Changing a minibinder against a bacterial DUF5615 domain

Our target is a bacterial DUF5615 domain-containing protein.

Target sequence: MRILADENMKRESVNELRAADHNVHWAYEIYRGTPDTNLLEIATADARLFITYDNDYGELVRRYGMPAPYGVILFRIHDDVPRDAEIKFIVGSVDIRNDWPPGVWTIQIRHSV

Starting binder sequence: VKLEAYPAGREEEELEIIERLKTLAKTIFEEFGFEPVEFTEEKEPRKGDRSFVELSFKARRKR

This is the structural model for those sequences.
Amino acid sequence: MRILADENMKRESVNELRAADHNVHWAYEIYRGTPDTNLLEIATADARLFITYDNDYGELVRRYGMPAPYGVILFRIHDDVPRDAEIKFIVGSVDIRNDWPPGVWTIQIRHSV
Amino acid sequence: VKLEAYPAGREEEELEIIERLKTLAKTIFEEFGFEPVEFTEEKEPRKGDRSFVELSFKARRKR
């Protein structure tokens, strides 16, 4: 699947997505310093699912009405989740479909003591 | 006749995604020694064809 990952995604996650045969553009490598509105527009123009940790992208679609025709996945993963588990959640979540519905999917993992 | 296809396709698509995410989360939690505590799902009204879905998986370490 074609993916745009924002600059805050972790290298290990990008690497594992690429190892799973996804076509991943990582903003840290290509679009460093690009405003949030520009990255979301790039994902739309290049037919990519957009994955991010940043709540602001969800608000751009929800409040400002920006298009997300290939989907946005917003991850909110508690720091206490082991890195390996986090990577599996991200890769496994993306792998659920070859095409994601338009809109915003927020996937949150919380830790209870 | 055609009306039956339109709502079912979109709604079933969302439900399938949710159920697969729940299964994924449970599998990963078990592998890493966590047990699920709570799952919540919130859907907002769609704006056109855009879906807004929030899923929350709460877990704790097994004793």

Every structure and every shift in binding described here is a computer prediction, and none is measured in the lab.

1. We begin with F52L and S56G, in the binder's second strand. Phe52 rests against the target's Val61, Arg62 and Val104, while Ser56 just brushes its Gln108 and Arg110. This mutant is predicted to bind worse than the starting design, which remains our baseline, the best design so far. Leu52 gives up the ring's partners for target Thr106. Losing that aromatic surface may hurt, but so may putting a flexible glycine in a strand.

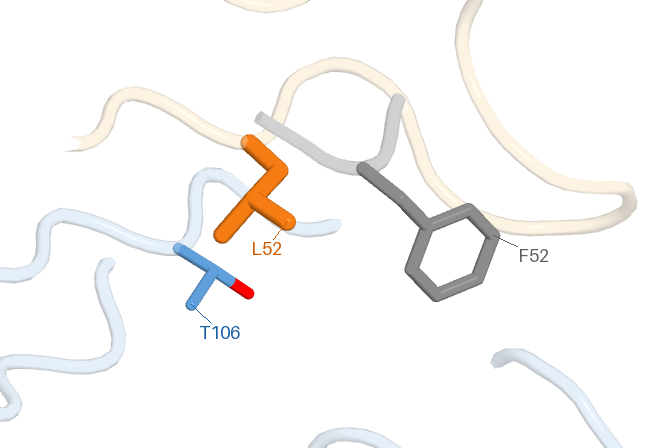
F52L beside target Thr106, with the old binder laid onto the new pose, the old side chain gray, the new one orange and the target blue. Each close-up shows one of several predicted models, with close polar atoms joined by dashes; some don't hold up in repeat predictions, and the text doesn't count them.

2. Next is K47E, in a binder loop, where Lys47 hydrogen-bonds to the backbone of target Arg62. The prediction is for unaltered binding, so we keep the baseline. Glu47 finds no lasting partner, which suggests that the lysine's bond is dispensable.

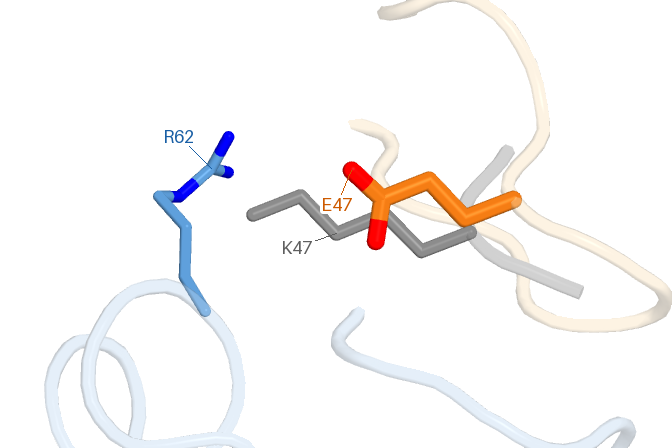
K47E with target Arg62.

3. Now take E54S and L55Y, in the second strand. Glu54 forms a salt bridge with target Arg76 and touches Thr106; Leu55 lies against target Trp105 and makes backbone hydrogen bonds with Thr106 and Gln108. Set against the baseline, predicted binding is far weaker, and we discard the pair. The binder shifts, and neither new residue holds the target. Tyrosine may be too bulky here, though we cannot separate its effect from the serine's.

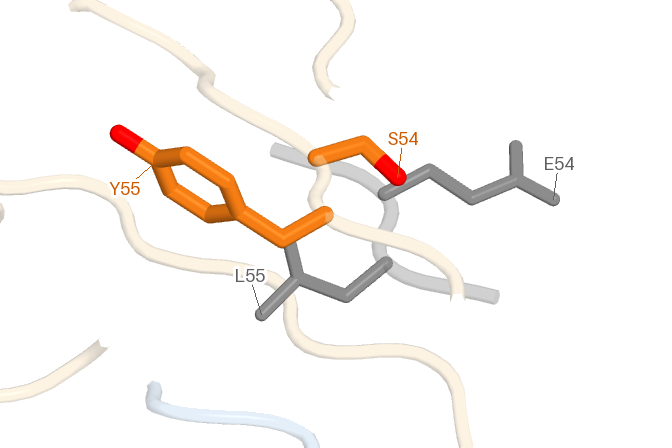
L55Y and E54S, with the old binder laid onto the new pose and no target residue near enough to draw.

4. R20V takes us to the binder's helix, where Arg20 leans on target Ile96 and hydrogen-bonds to its backbone. The change is predicted to be neutral for binding, and the baseline stands. Valine loses the bond but still touches Ile96, so a nonpolar contact seems sufficient.

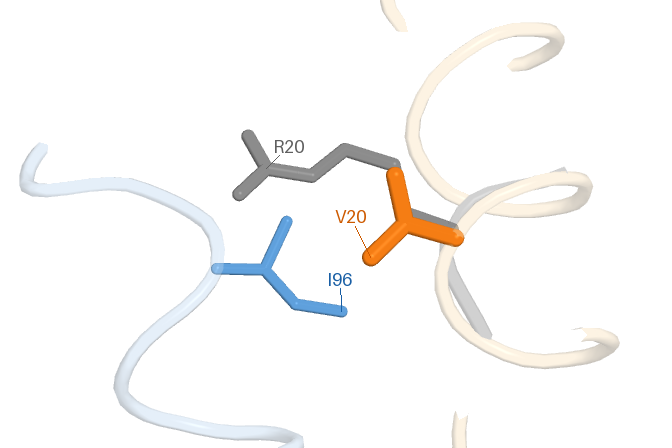
R20V with target Ile96.

5. Here we combine R10N and E44F. Arg10, in the helix, grazes the target's Pro101 and Pro102; Glu44, in a loop, lies against its Arg62 and forms a salt bridge. The mutant is predicted to perform on a par with the baseline, which we retain. Asn10 has no stable contact, while Phe44 still meets Arg62. An aromatic ring can sit favorably against arginine, perhaps making up for the lost charge pair.

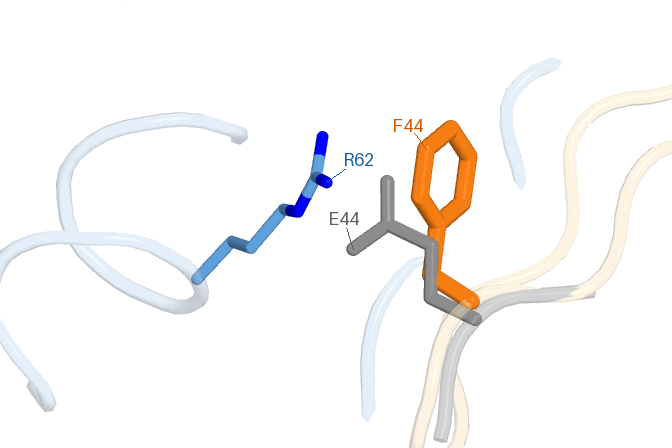
E44F with target Arg62.

6. Consider E14N, where the helix's Glu14 rests on target Trp105. This change weakens predicted affinity, so we leave it behind. Asn14 still touches the tryptophan, but the binder loses contacts elsewhere, including that of Glu13 with target Pro101. The shorter, neutral side chain may seat the helix less well.

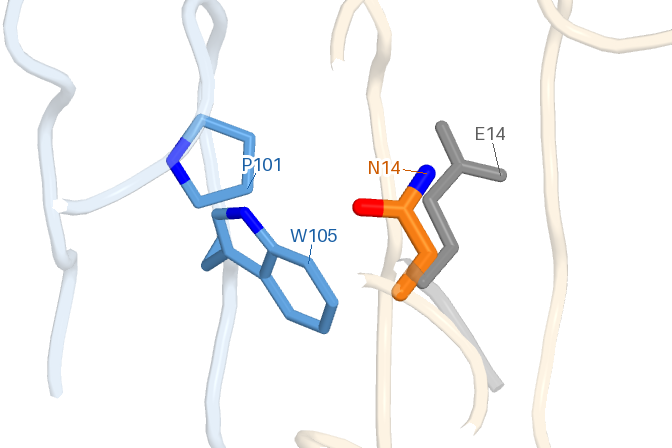
E14N with target Pro101 and Trp105.

7. Back in the second strand, we try F57Y and K58M. Phe57 makes backbone hydrogen bonds with the target's Gln108 and Arg110, and Lys58 lies along its Arg110 and Ser112. This mutant is expected to bind about equally, and the baseline holds. Tyr57 keeps the backbone bonds and adds contact with target Ile109, while Met58 keeps the lysine's partners. It appears that a long, uncharged side chain can serve at 58.

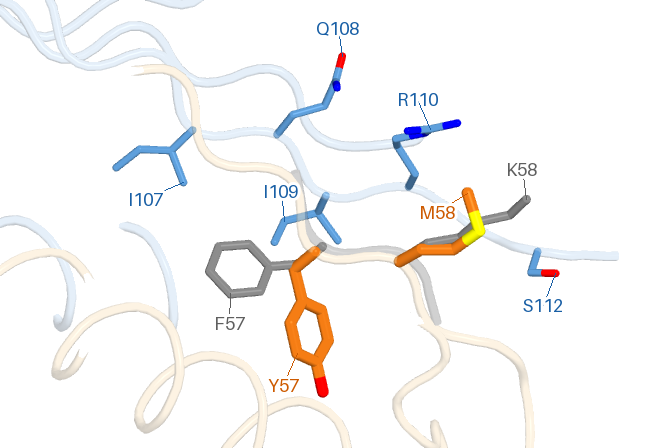
F57Y and K58M with target Ile107, Gln108, Ile109, Arg110 and Ser112.

8. F57I replaces that same phenylalanine, whose main link to the target is through its backbone. Computed binding is unaltered, so the baseline stays. Ile57 preserves the strand pairing and reaches the target's Phe89 and Ile109. The position seems to accept several large hydrophobic shapes, and extra contacts need not bring a gain.

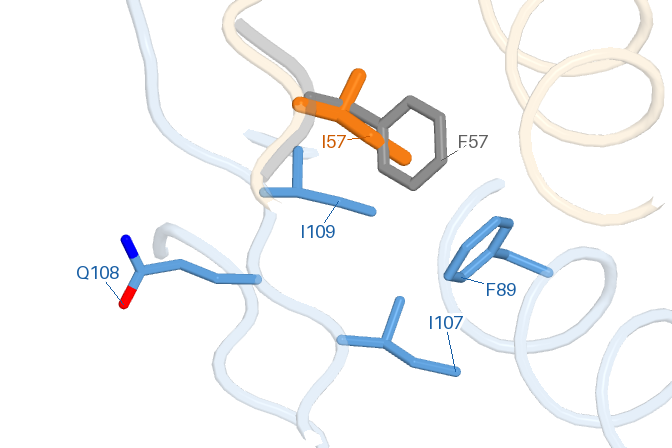
F57I with target Phe89, Ile107, Gln108 and Ile109.

9. With I18Q we change another helix residue that sits against target Trp105. Compared with the baseline, predicted binding is equivalent, and we keep isoleucine. Gln18 still touches the ring, and binder Ser56 gains a hydrogen bond to target Gln108. Glutamine's methylene groups may supply enough nonpolar surface.

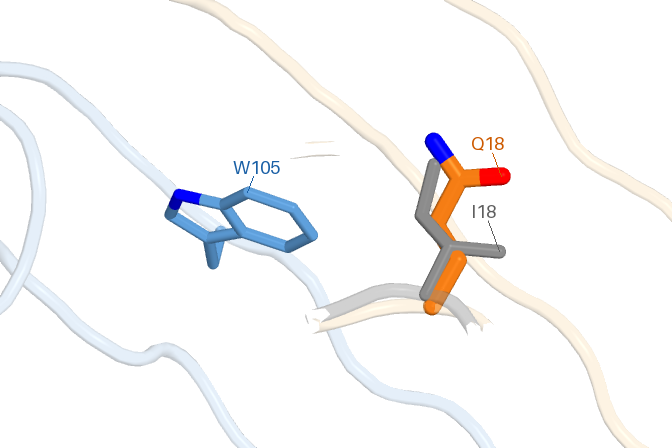
I18Q with target Trp105.

10. Now we pair F52Y with L55Q. Recall that Phe52 contacts the target's Val61, Arg62 and Val104, while Leu55 meets its Trp105 and pairs with its strand. The combination is expected to be detrimental to binding, and we drop it. Both positions lose their hold as the binder shifts, bringing its Lys2 and Glu4 into backbone pairing with target Gln108 and Thr106. Added polarity at these hydrophobic sites may disfavor the original arrangement, but we cannot say which change matters more.

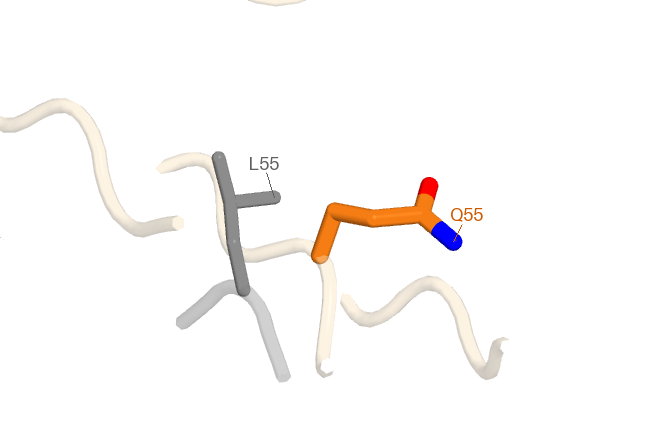
L55Q, with the old binder laid onto the new pose and no target residue near enough to draw.

11. R61L sits at the end of the second strand, where Arg61 only skims target Asp80. This mutant is predicted to perform better than the baseline, and it becomes our new one. Leu61 nestles against the target's Asp80, Val81 and His111, although binder Arg60 lets go of target Ser112. A compact nonpolar side chain plausibly covers this patch better than a long, flexible, charged one.

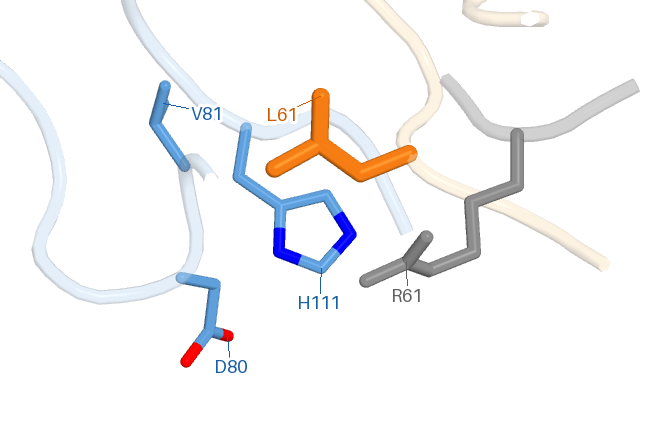
R61L with target Asp80, Val81 and His111.

12. We try leucine in the helix with R10L, where the arginine makes only glancing contact with the target's Pro101 and Pro102. This leaves predicted affinity as it is, so the baseline still carries R61L alone. Leu10 makes no lasting contact, much like asparagine earlier, suggesting that the position is peripheral.

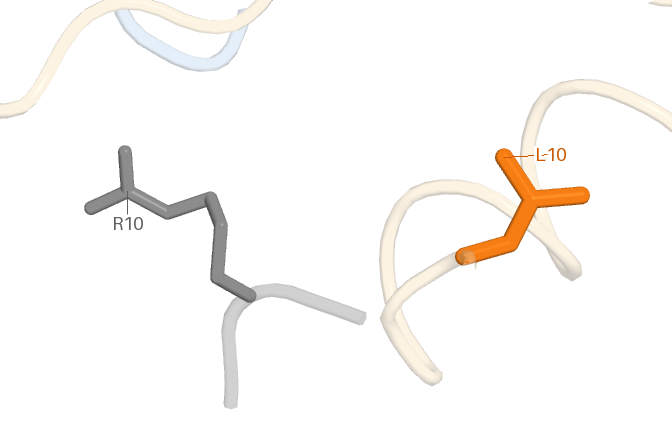
R10L, with the old binder laid onto the new pose and no target residue near enough to draw.

13. E13D shortens a helix side chain by one carbon. Glu13 touches the target's Arg97 and Pro101, forms a salt bridge with Arg97, and sits near the like-charged Asp99. The mutant is predicted to bind worse, and we set it aside. Asp13 keeps the salt bridge but no longer reaches Pro101, and far away binder Leu61 loses target Asp80 and Val81. Evidently the charge alone is not enough, and reach may matter.

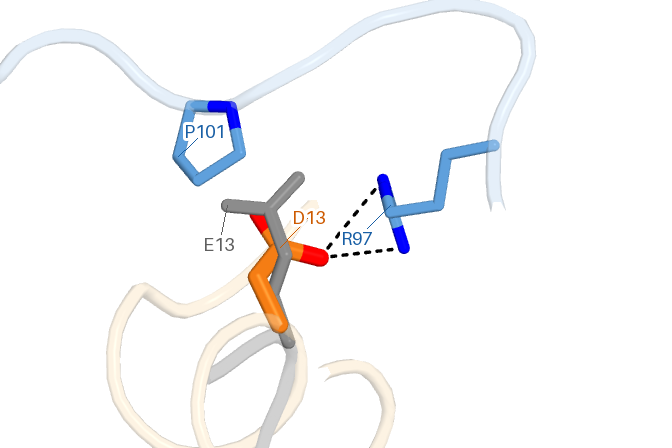
E13D with target Arg97 and Pro101.

14. Next come E54N and A59I, in the second strand. Glu54 has its salt bridge to target Arg76 and its contact with Thr106; Ala59 makes backbone hydrogen bonds with target Arg110 and Ser112. The prediction is for improved binding, so both changes join R61L in the baseline. Asn54 trades the salt bridge for a hydrogen bond to Thr106. Ile59 keeps the backbone bonds and adds contact with target Ile109, while binder Phe29 gains target Ala85 and Phe89. Better hydrophobic filling and the new bond are both plausible causes, and this pair cannot distinguish them.

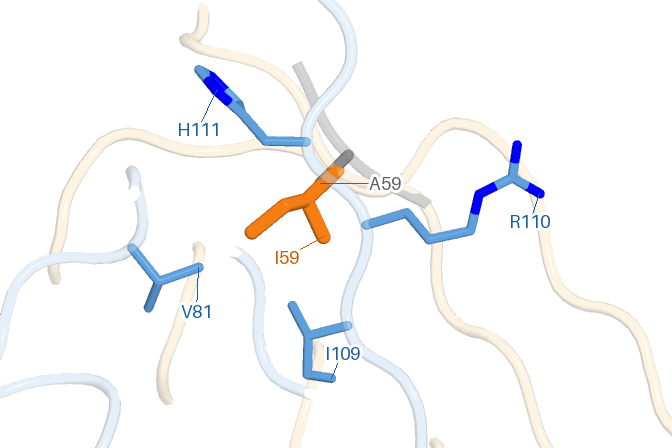
A59I with target Val81, Ile109, Arg110 and His111.

15. V37T is in the binder's first strand, where Val37 has no persistent contact with the target in this baseline. Predicted binding comes out equivalent, and we keep valine. Thr37 makes no lasting contact either. Some contacts shift elsewhere, but the two residues are so similar in shape that the swap presumably disturbs little.

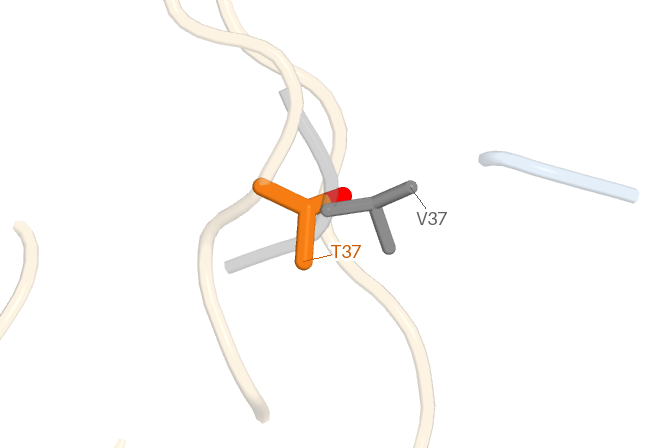
V37T, with no target residue near enough to draw.

16. K58E reverses a charge in the second strand. Lys58 lies against the target's Arg110 and Ser112, its positive charge close to the arginine's. The change is expected to be detrimental to binding, and we do not keep it. Yet Glu58 forms a salt bridge with Arg110 and a hydrogen bond to Ser112, so the local contacts do not explain the result. We do see the binder's distant loop release target Arg62 and Pro102, perhaps reflecting a poorer overall fit.

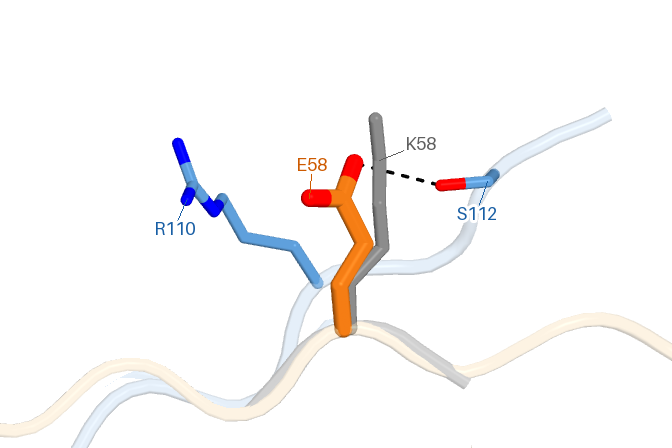
K58E with target Arg110 and Ser112.

17. Now we combine E14S with K58E, changing the baseline's Glu14, on target Trp105, and its Lys58, on target Arg110 and Ser112. The mutant is predicted to perform far worse than the baseline, which stays in place. Ser14 still touches Trp105, but Glu58 touches Arg110 without a salt bridge, and the binder's loop again loses contacts. The drop exceeds that for K58E alone, suggesting that the serine adds a cost.

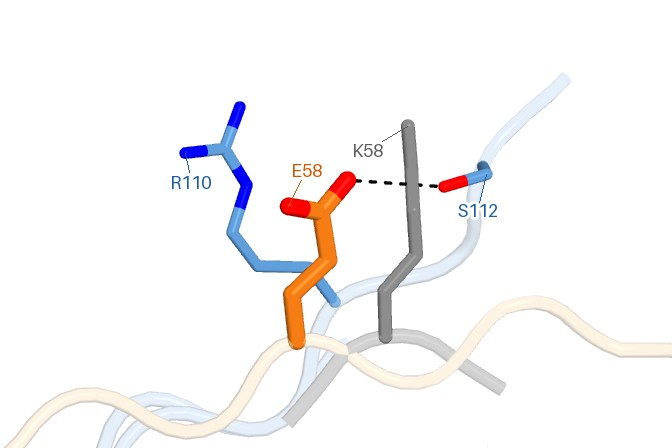
K58E, in the mutant that also carries E14S, with target Arg110 and Ser112.

18. We then take E14S by itself, again replacing the glutamate against target Trp105. This weakens predicted affinity, though less than the pair does, and we keep Glu14. Ser14 retains the contact, while binder Asp49 and Arg50 lose target Pro102 and Gly103, respectively. Asparagine and serine both touch the ring and both fare worse, so glutamate's length or charge may matter; the contacts do not tell us which.

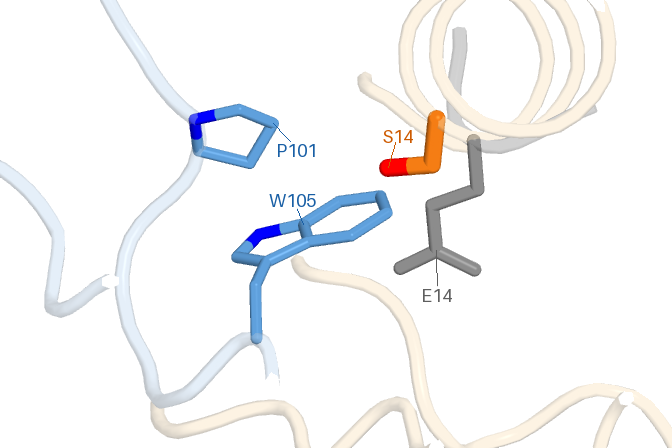
E14S with target Pro101 and Trp105.

19. E13L removes a charge from the helix, where the baseline's Glu13 lies against target Arg97 and forms a salt bridge with it. This mutant is expected to bind about equally, so the baseline is unchanged. Leu13 touches both Arg97 and Pro101 of the target. Since aspartate keeps the bridge and fares worse, covering this surface seems to count for more than pairing charges.

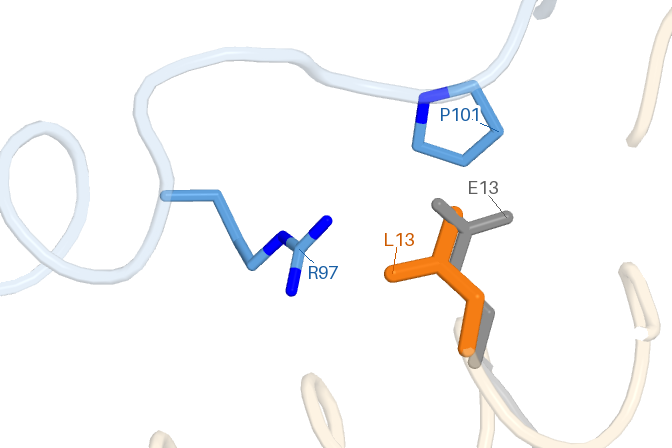
E13L with target Arg97 and Pro101.

The best design overall is mutant 14, which carries E54N, A59I and R61L. It has a confidently modelled interface and is predicted to bind far better than the starting design.

Final binder sequence: VKLEAYPAGREEEELEIIERLKTLAKTIFEEFGFEPVEFTEEKEPRKGDRSFVNLSFKIRLKR

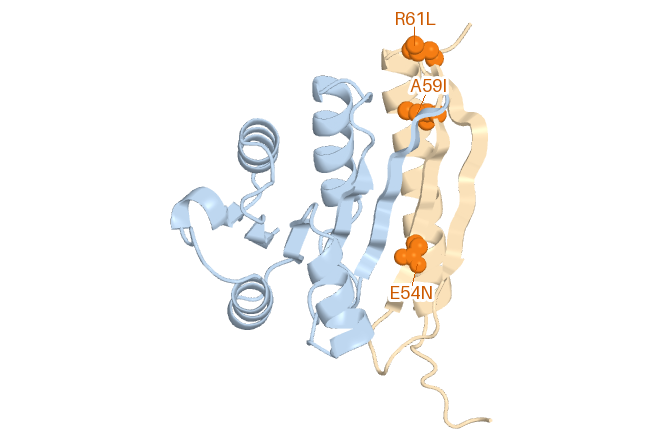
The whole final complex, with the target pale blue, the binder pale orange and the side chains that differ from the start as orange spheres.

So what does this target want? The predictions favor a binder strand, here residues 51 to 59, that pairs backbone to backbone with the target from Pro102 to Ser112. Along it, they favor keeping Phe52 against the target's Val61, Arg62 and Val104, and Leu55 against its Trp105, although those positions change only in pairs here. They accept phenylalanine, tyrosine or isoleucine at 57, and favor Asn54 and Ile59 together, facing target Thr106 and Ile109. They also favor leucine over arginine at 61, though its contacts do not persist in the final model.

The binder's helix supplies a second, largely hydrophobic surface, which these mutants mostly leave untested. Its Ile17 and Leu21 meet the target around Ile96 and Trp105, and its Leu24, Ile28, Phe29 and Phe32 cover the target helix from Asp84 to Ser93. On the binder's helix the predictions favor glutamate at 14, and glutamate or leucine at 13. Binder positions 10, 18, 20, 37, 44 and 47 tolerate the changes tried.

Finally, the predictions favor avoiding short polar residues at 13 and 14, glutamate at 58, and the combinations that replace Phe52 or Leu55. Across this interface, they seem to reward an intact strand pairing and well-fitted nonpolar surface more reliably than an added salt bridge.